The chemical problem at this site on the IS110 family transposase is that greasy and charged groups sit side by side. Helices present isoleucine, methionine, valine and leucine interspersed with arginines, and the neighbouring loops carry several acidic residues. A binder has to cover the nonpolar surface without stranding those charges away from water or a partner.

The target sequence is: MEKNNITIGMDLGDQSHIVVVLDKTGEEIEMGSIRNTENSLRKFFSRYKSPTVAIEAGTHSPWISRLLNEIGCTVYVGNPRKLRIIWDSYEKSDKRDARILAMVCRVEPRLL

The starting design, a 94-residue minibinder, is: SLRLEFLFVVIENILIAMDSGNSKLRRTIVRGLDEYKENSSKMTDEEFKKWYLEKAKLYLKLFKEALKTAPEDHKKDYEKAIKEFEKVIKELEQ

All structures and outcomes here are computed, and none has been checked by experiment. Each round makes a substitution in the template, meaning the best design so far, and is compared with it.

Round 1 puts D19V into helix 1 of the binder, and the variant ranks worse. The aspartate forms a salt bridge with target R99, which valine cannot do. Losing that pairing is a plausible cause, but the variant has no reliably modelled binding mode to inspect.

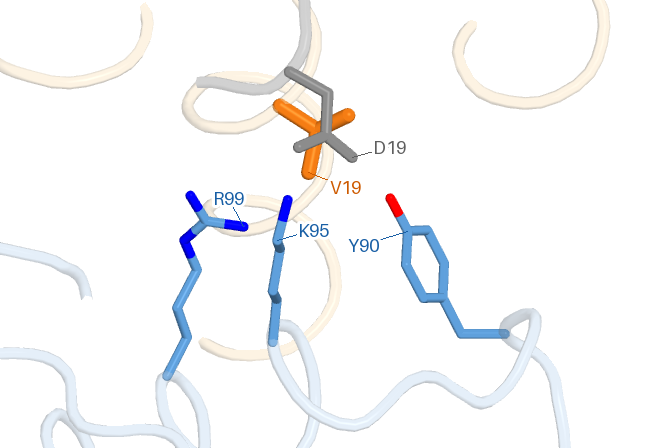
D19V is shown near target Y90, K95 and R99, with the old side chain gray, the new one orange and target residues blue. In every panel, a dashed line is a polar contact in that particular model; the text counts only contacts that most of the models share.

In round 2, Y36I on helix 2 makes predicted affinity fall. Tyrosine rests against target V107, whereas the shorter, branched isoleucine finds no lasting contact, so reach probably matters. Binder I11 also shifts from target M103 to V104.

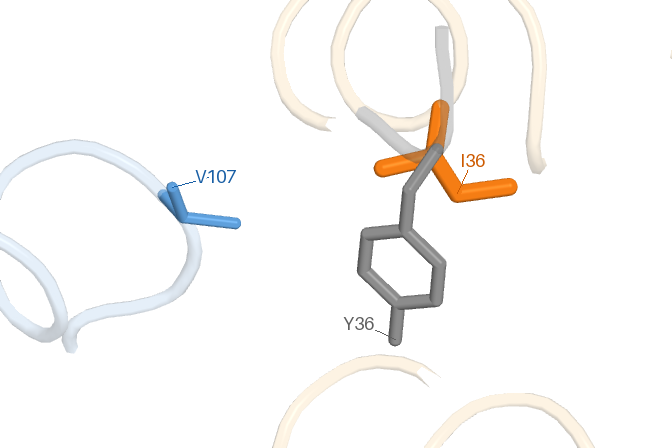
Y36I is shown beside target V107.

Round 3 tries D19E, and predicted binding is essentially unchanged. The salt bridge moves from target R99 to R96, and binder F8 picks up target W87. Set beside the valine result, this suggests that the negative charge matters more than which arginine receives it.

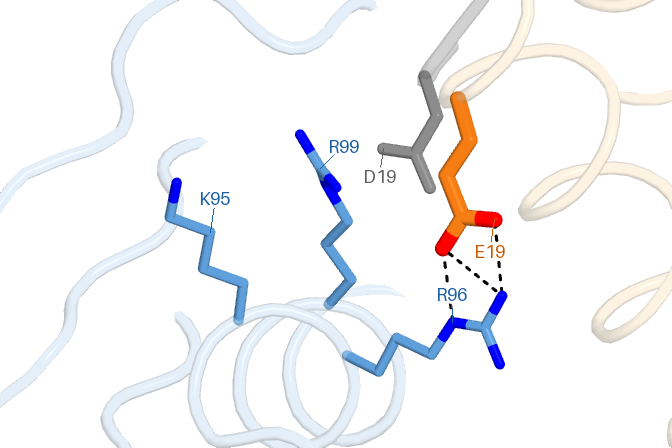
D19E is shown with target K95, R96 and R99.

With D34L on helix 2 in round 4, predicted affinity decreases sharply. The aspartate pairs with target R106, and leucine offers that arginine only hydrocarbon. The complex can no longer be modelled with confidence, so blaming the missing salt bridge is an inference.

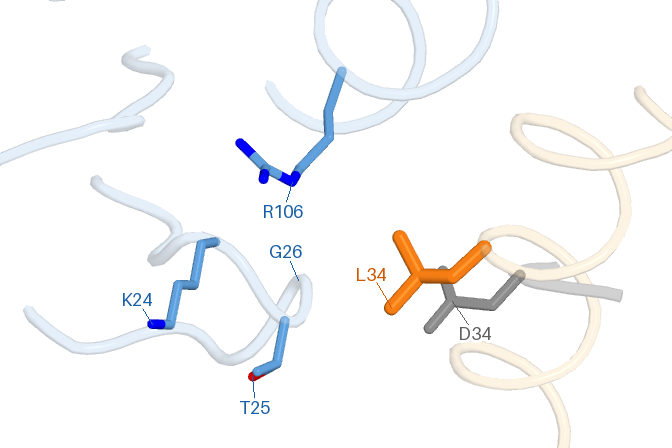
D34L is shown with target K24, T25, G26 and R106.

Round 5, F8W on helix 1, ranks about level with the template. Phenylalanine lies against target L83, while tryptophan meets target I86, V104 and L111 instead. The larger ring apparently trades one nonpolar patch for another at no net gain, and F8 stays.

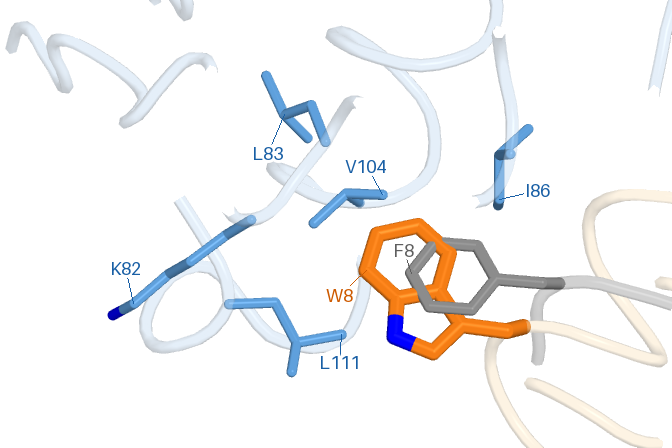
F8W is shown among target K82, L83, I86, V104 and L111.

Round 6 makes E12V on helix 1, and predicted affinity holds steady. The glutamate has no consistent partner in this template, and valine settles against target I86 and W87. An added hydrophobic contact does not automatically make a better design.

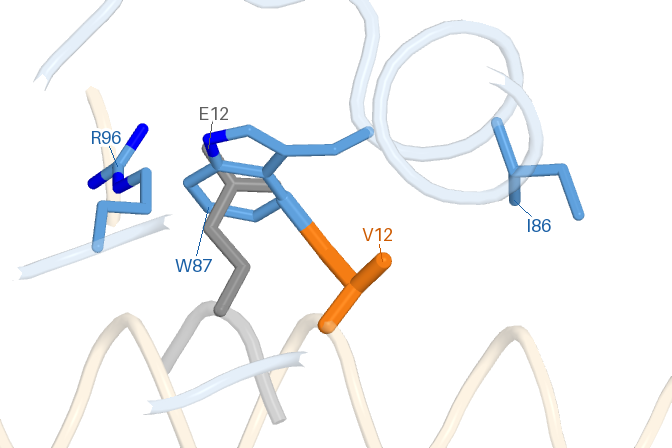
E12V is shown with target I86, W87 and R96.

K37E, on helix 2, ranks far worse in round 7. Lysine donates a hydrogen bond to the backbone of target R106 and lays its chain along target V107. Glutamate cannot donate that bond, which may matter in this template, though the variant's placement is too uncertain to show what happens.

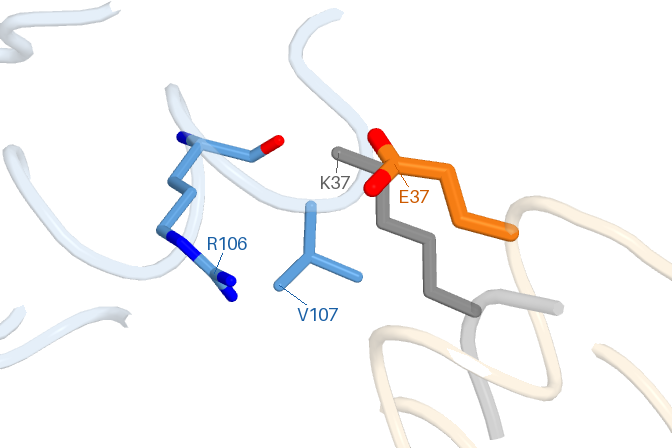
K37E is shown beside target R106 and V107.

Round 8 introduces I11L on helix 1, and predicted affinity rises. Isoleucine touches target M103, while leucine reaches both M103 and V104. Elsewhere, binder L33 gains target M103 and binder D77 pairs with target R96, although binder K37 loses its packing against target V107. The two side chains are isomers, so the benefit probably comes from shape, with leucine branching farther from the backbone. I11L enters the template.

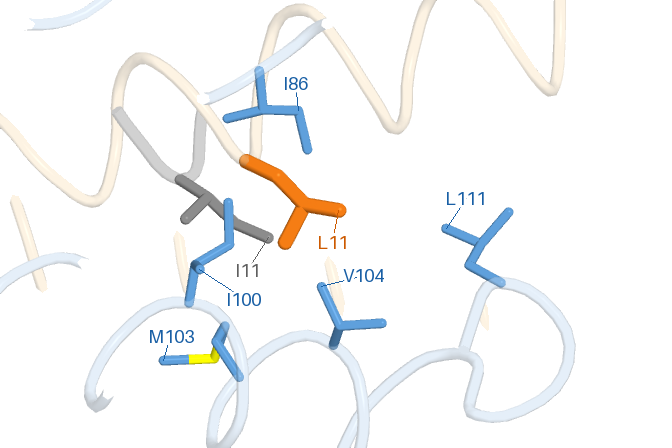
I11L is shown among target I86, I100, M103, V104 and L111.

In round 9 the substitution is E12R, and predicted binding is improved. In the current template, the glutamate hydrogen bonds to target S89. Arginine instead bonds to the backbone of target I86 and lies against target I86 and Y90, while binder K37 regains target V107. A long chain tipped with hydrogen bond donors may supply what valine could not, although valine was tried on an earlier template. E12R is carried forward with I11L.

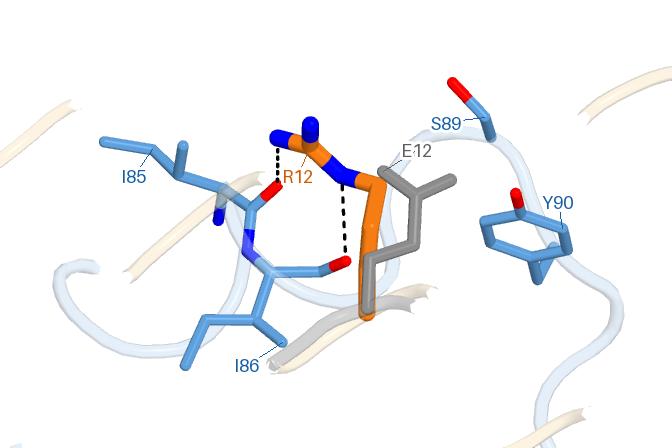
E12R is shown with target I85, I86, S89 and Y90.

Round 10 places R26Y on helix 2, with no real change in rank. A salt bridge to target E27 gives way to a hydrogen bond with the backbone of target G26 and contact with target M103, which binder M18 stops touching. The gains and losses seem to cancel, and the template keeps its arginine.

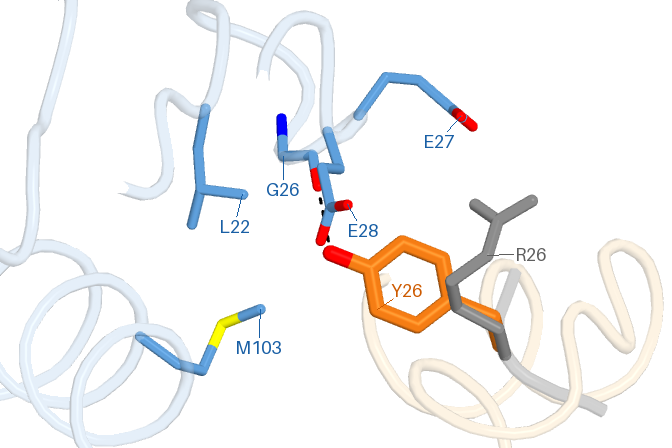
R26Y is shown with target L22, G26, E27, E28 and M103.

L15R on helix 1 follows in round 11, and predicted affinity decreases. Leucine sits against target R99 and I100. Arginine still touches target I100 and also meets R96, but brings its positive charge close to that residue's own. Binder L11 and R12 both lose their packing against target I86. Charge repulsion and disturbed neighbours are the likely costs.

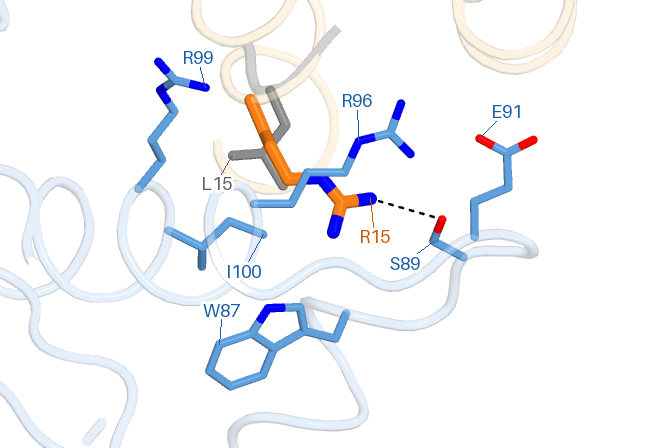
L15R is shown with target W87, S89, E91, R96, R99 and I100.

Round 12 applies K37E to the I11L/E12R template, and predicted binding is greatly reduced. The lysine being replaced again holds the backbone of target R106 and leans on target V107. As in round 7, no trustworthy arrangement of the complex emerges, so this template also appears to depend on the lysine.

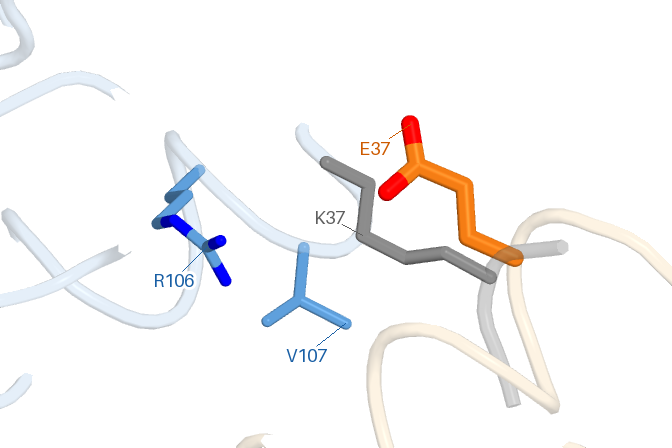
K37E is shown with target R106 and V107.

Round 13 brings I14W to helix 1, and predicted affinity increases by a large margin. Isoleucine contacts target M103, whereas tryptophan spans both R99 and M103. A broad indole ring is well suited to lying against methionine and arginine, which may explain the gain. The surroundings adjust too: binder L4, L15 and M18 gain target L111, R96 and E28, respectively, while binder L11, R12 and M18 give up target I86, Y90 and M103. I14W joins the template.

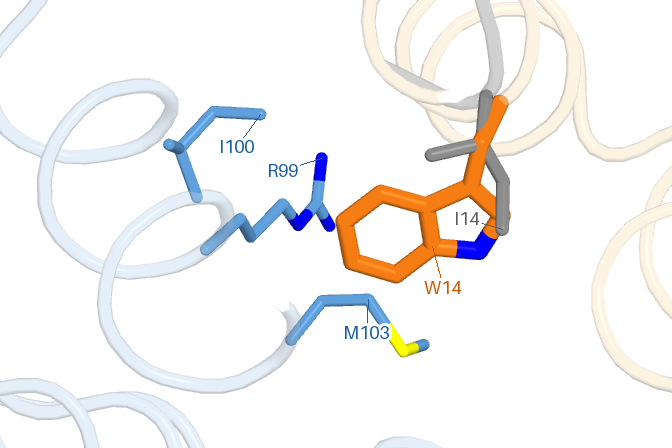
I14W is shown against target R99, I100 and M103.

In round 14, V30Q on helix 2 ranks far worse. Valine only grazes target T25, G26, M103 and R106. Glutamine hydrogen bonds to the backbone of target T25 and presses against target G26 and M103, so the contacts alone do not explain the drop. One possibility is that a longer polar side chain costs too much to fit and desolvate here.

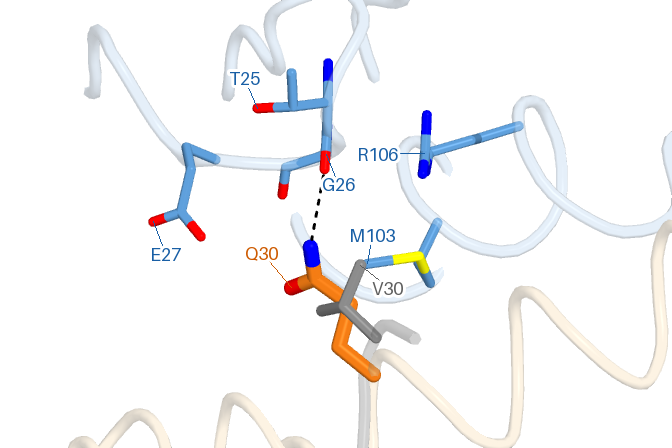
V30Q is shown among target T25, G26, E27, M103 and R106.

D34E, in round 15, leaves predicted affinity about where it was. Glutamate keeps the salt bridge to target R106 and adds contact with target T25. Binder Y36 gains a hydrogen bond to target E108, but binder K37 loses its bond to the backbone of target R106 and lies against that arginine, close to its like charge. Given the leucine result, charge looks more important than length at position 34. The template retains aspartate.

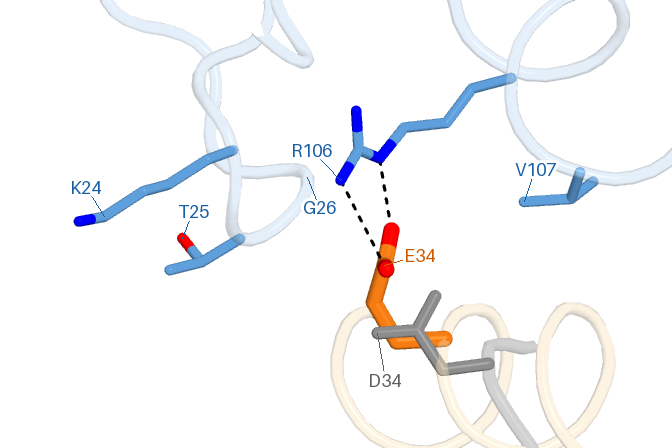
D34E is shown with target K24, T25, G26, R106 and V107.

Round 16 shortens a helix 1 side chain with L4V, and the variant ranks about the same. Leucine reaches target L111, while valine has no persistent contact. That interaction seems to contribute little, and the template stays as it is.

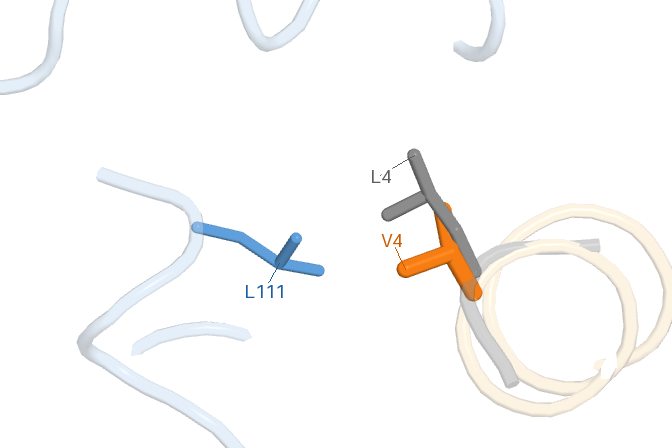
L4V is shown near target L111.

Round 17 makes K37E in the template that now includes W14, and predicted binding is essentially unchanged. Glutamate gives up the bond to the backbone of target R106, but stays against target V107 and forms a salt bridge with target K3. Binder D34 gains target M1, and binder Y36 loses target V107. This template differs from that of round 12 only by I14W, so the tryptophan plausibly anchors the complex well enough to tolerate the charge reversal. K37E is not carried forward.

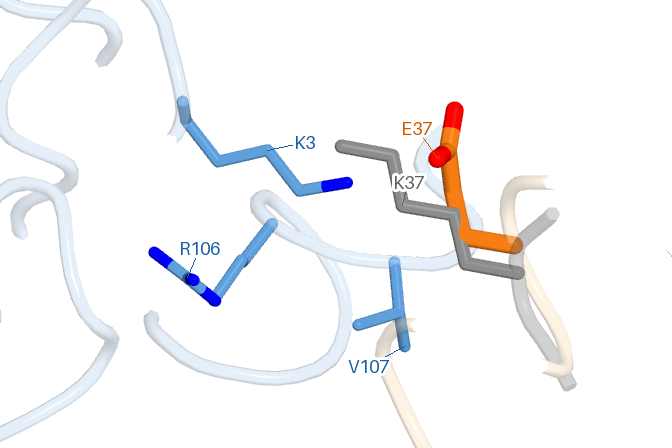
K37E is shown with target K3, R106 and V107.

With L15E in round 18, predicted affinity falls. Leucine here covers target Y90, R96, R99 and I100. Glutamate forms salt bridges with both arginines but loses the tyrosine and isoleucine. Binder R12, W14 and D19 also gain contacts with target Y90, I100 and K95, respectively, yet these do not make up the difference. Since either charge ranks worse at position 15, leucine's nonpolar packing is probably what counts.

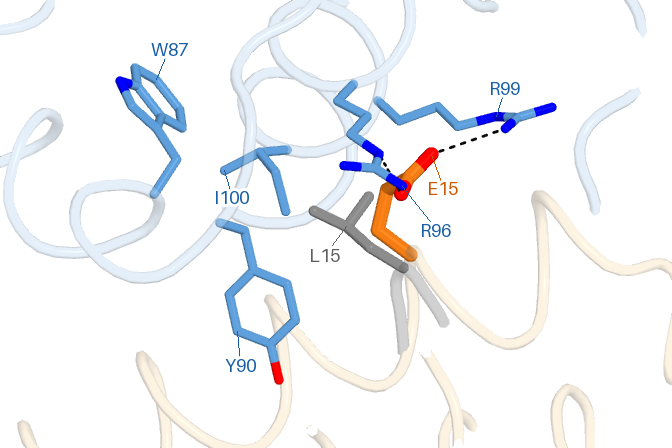
L15E is shown with target W87, Y90, R96, R99 and I100.

The best design in the series is the round 13 template, I11L/E12R/I14W, which ranks far better than the start and has a confidently predicted interface.

Its sequence is: SLRLEFLFVVLRNWLIAMDSGNSKLRRTIVRGLDEYKENSSKMTDEEFKKWYLEKAKLYLKLFKEALKTAPEDHKKDYEKAIKEFEKVIKELEQ

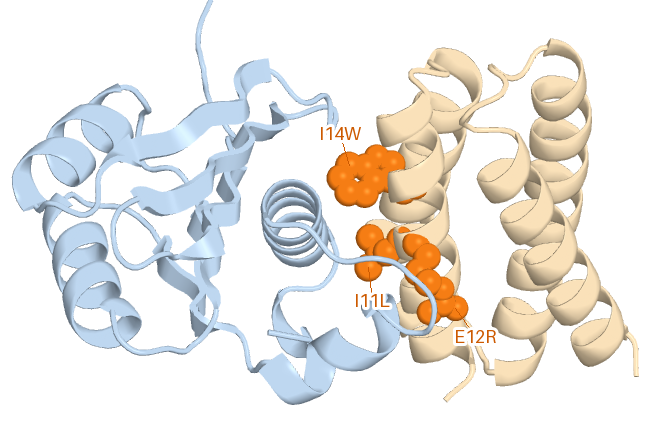
The whole final complex is shown with the target pale blue, the binder pale orange and the side chains that differ from the start as orange spheres.

For this target, the predictions favor a nonpolar face on binder helix 1 that covers target I100 and M103 and the flanking R96 and R99. That means tryptophan at position 14 above all, leucine over isoleucine at 11, and leucine at 15. Position 8 accepts phenylalanine or tryptophan, and position 12 does best with arginine, which can both pack and donate hydrogen bonds. On helix 2, L33 and Y36 extend the cover to target V107.

Around that core, the predictions favor an acidic residue of either length at binder position 19, facing target R96 and R99, and at 34, facing target R106. Lysine is the safer choice at binder position 37, where glutamate is tolerated only with W14 present, while positions 4 and 26 have some latitude. The changes to avoid are hydrophobic replacements for the acids at 19 and 34, isoleucine in place of Y36, glutamine in place of the small V30, and either charge at position 15, however inviting the nearby target arginines look.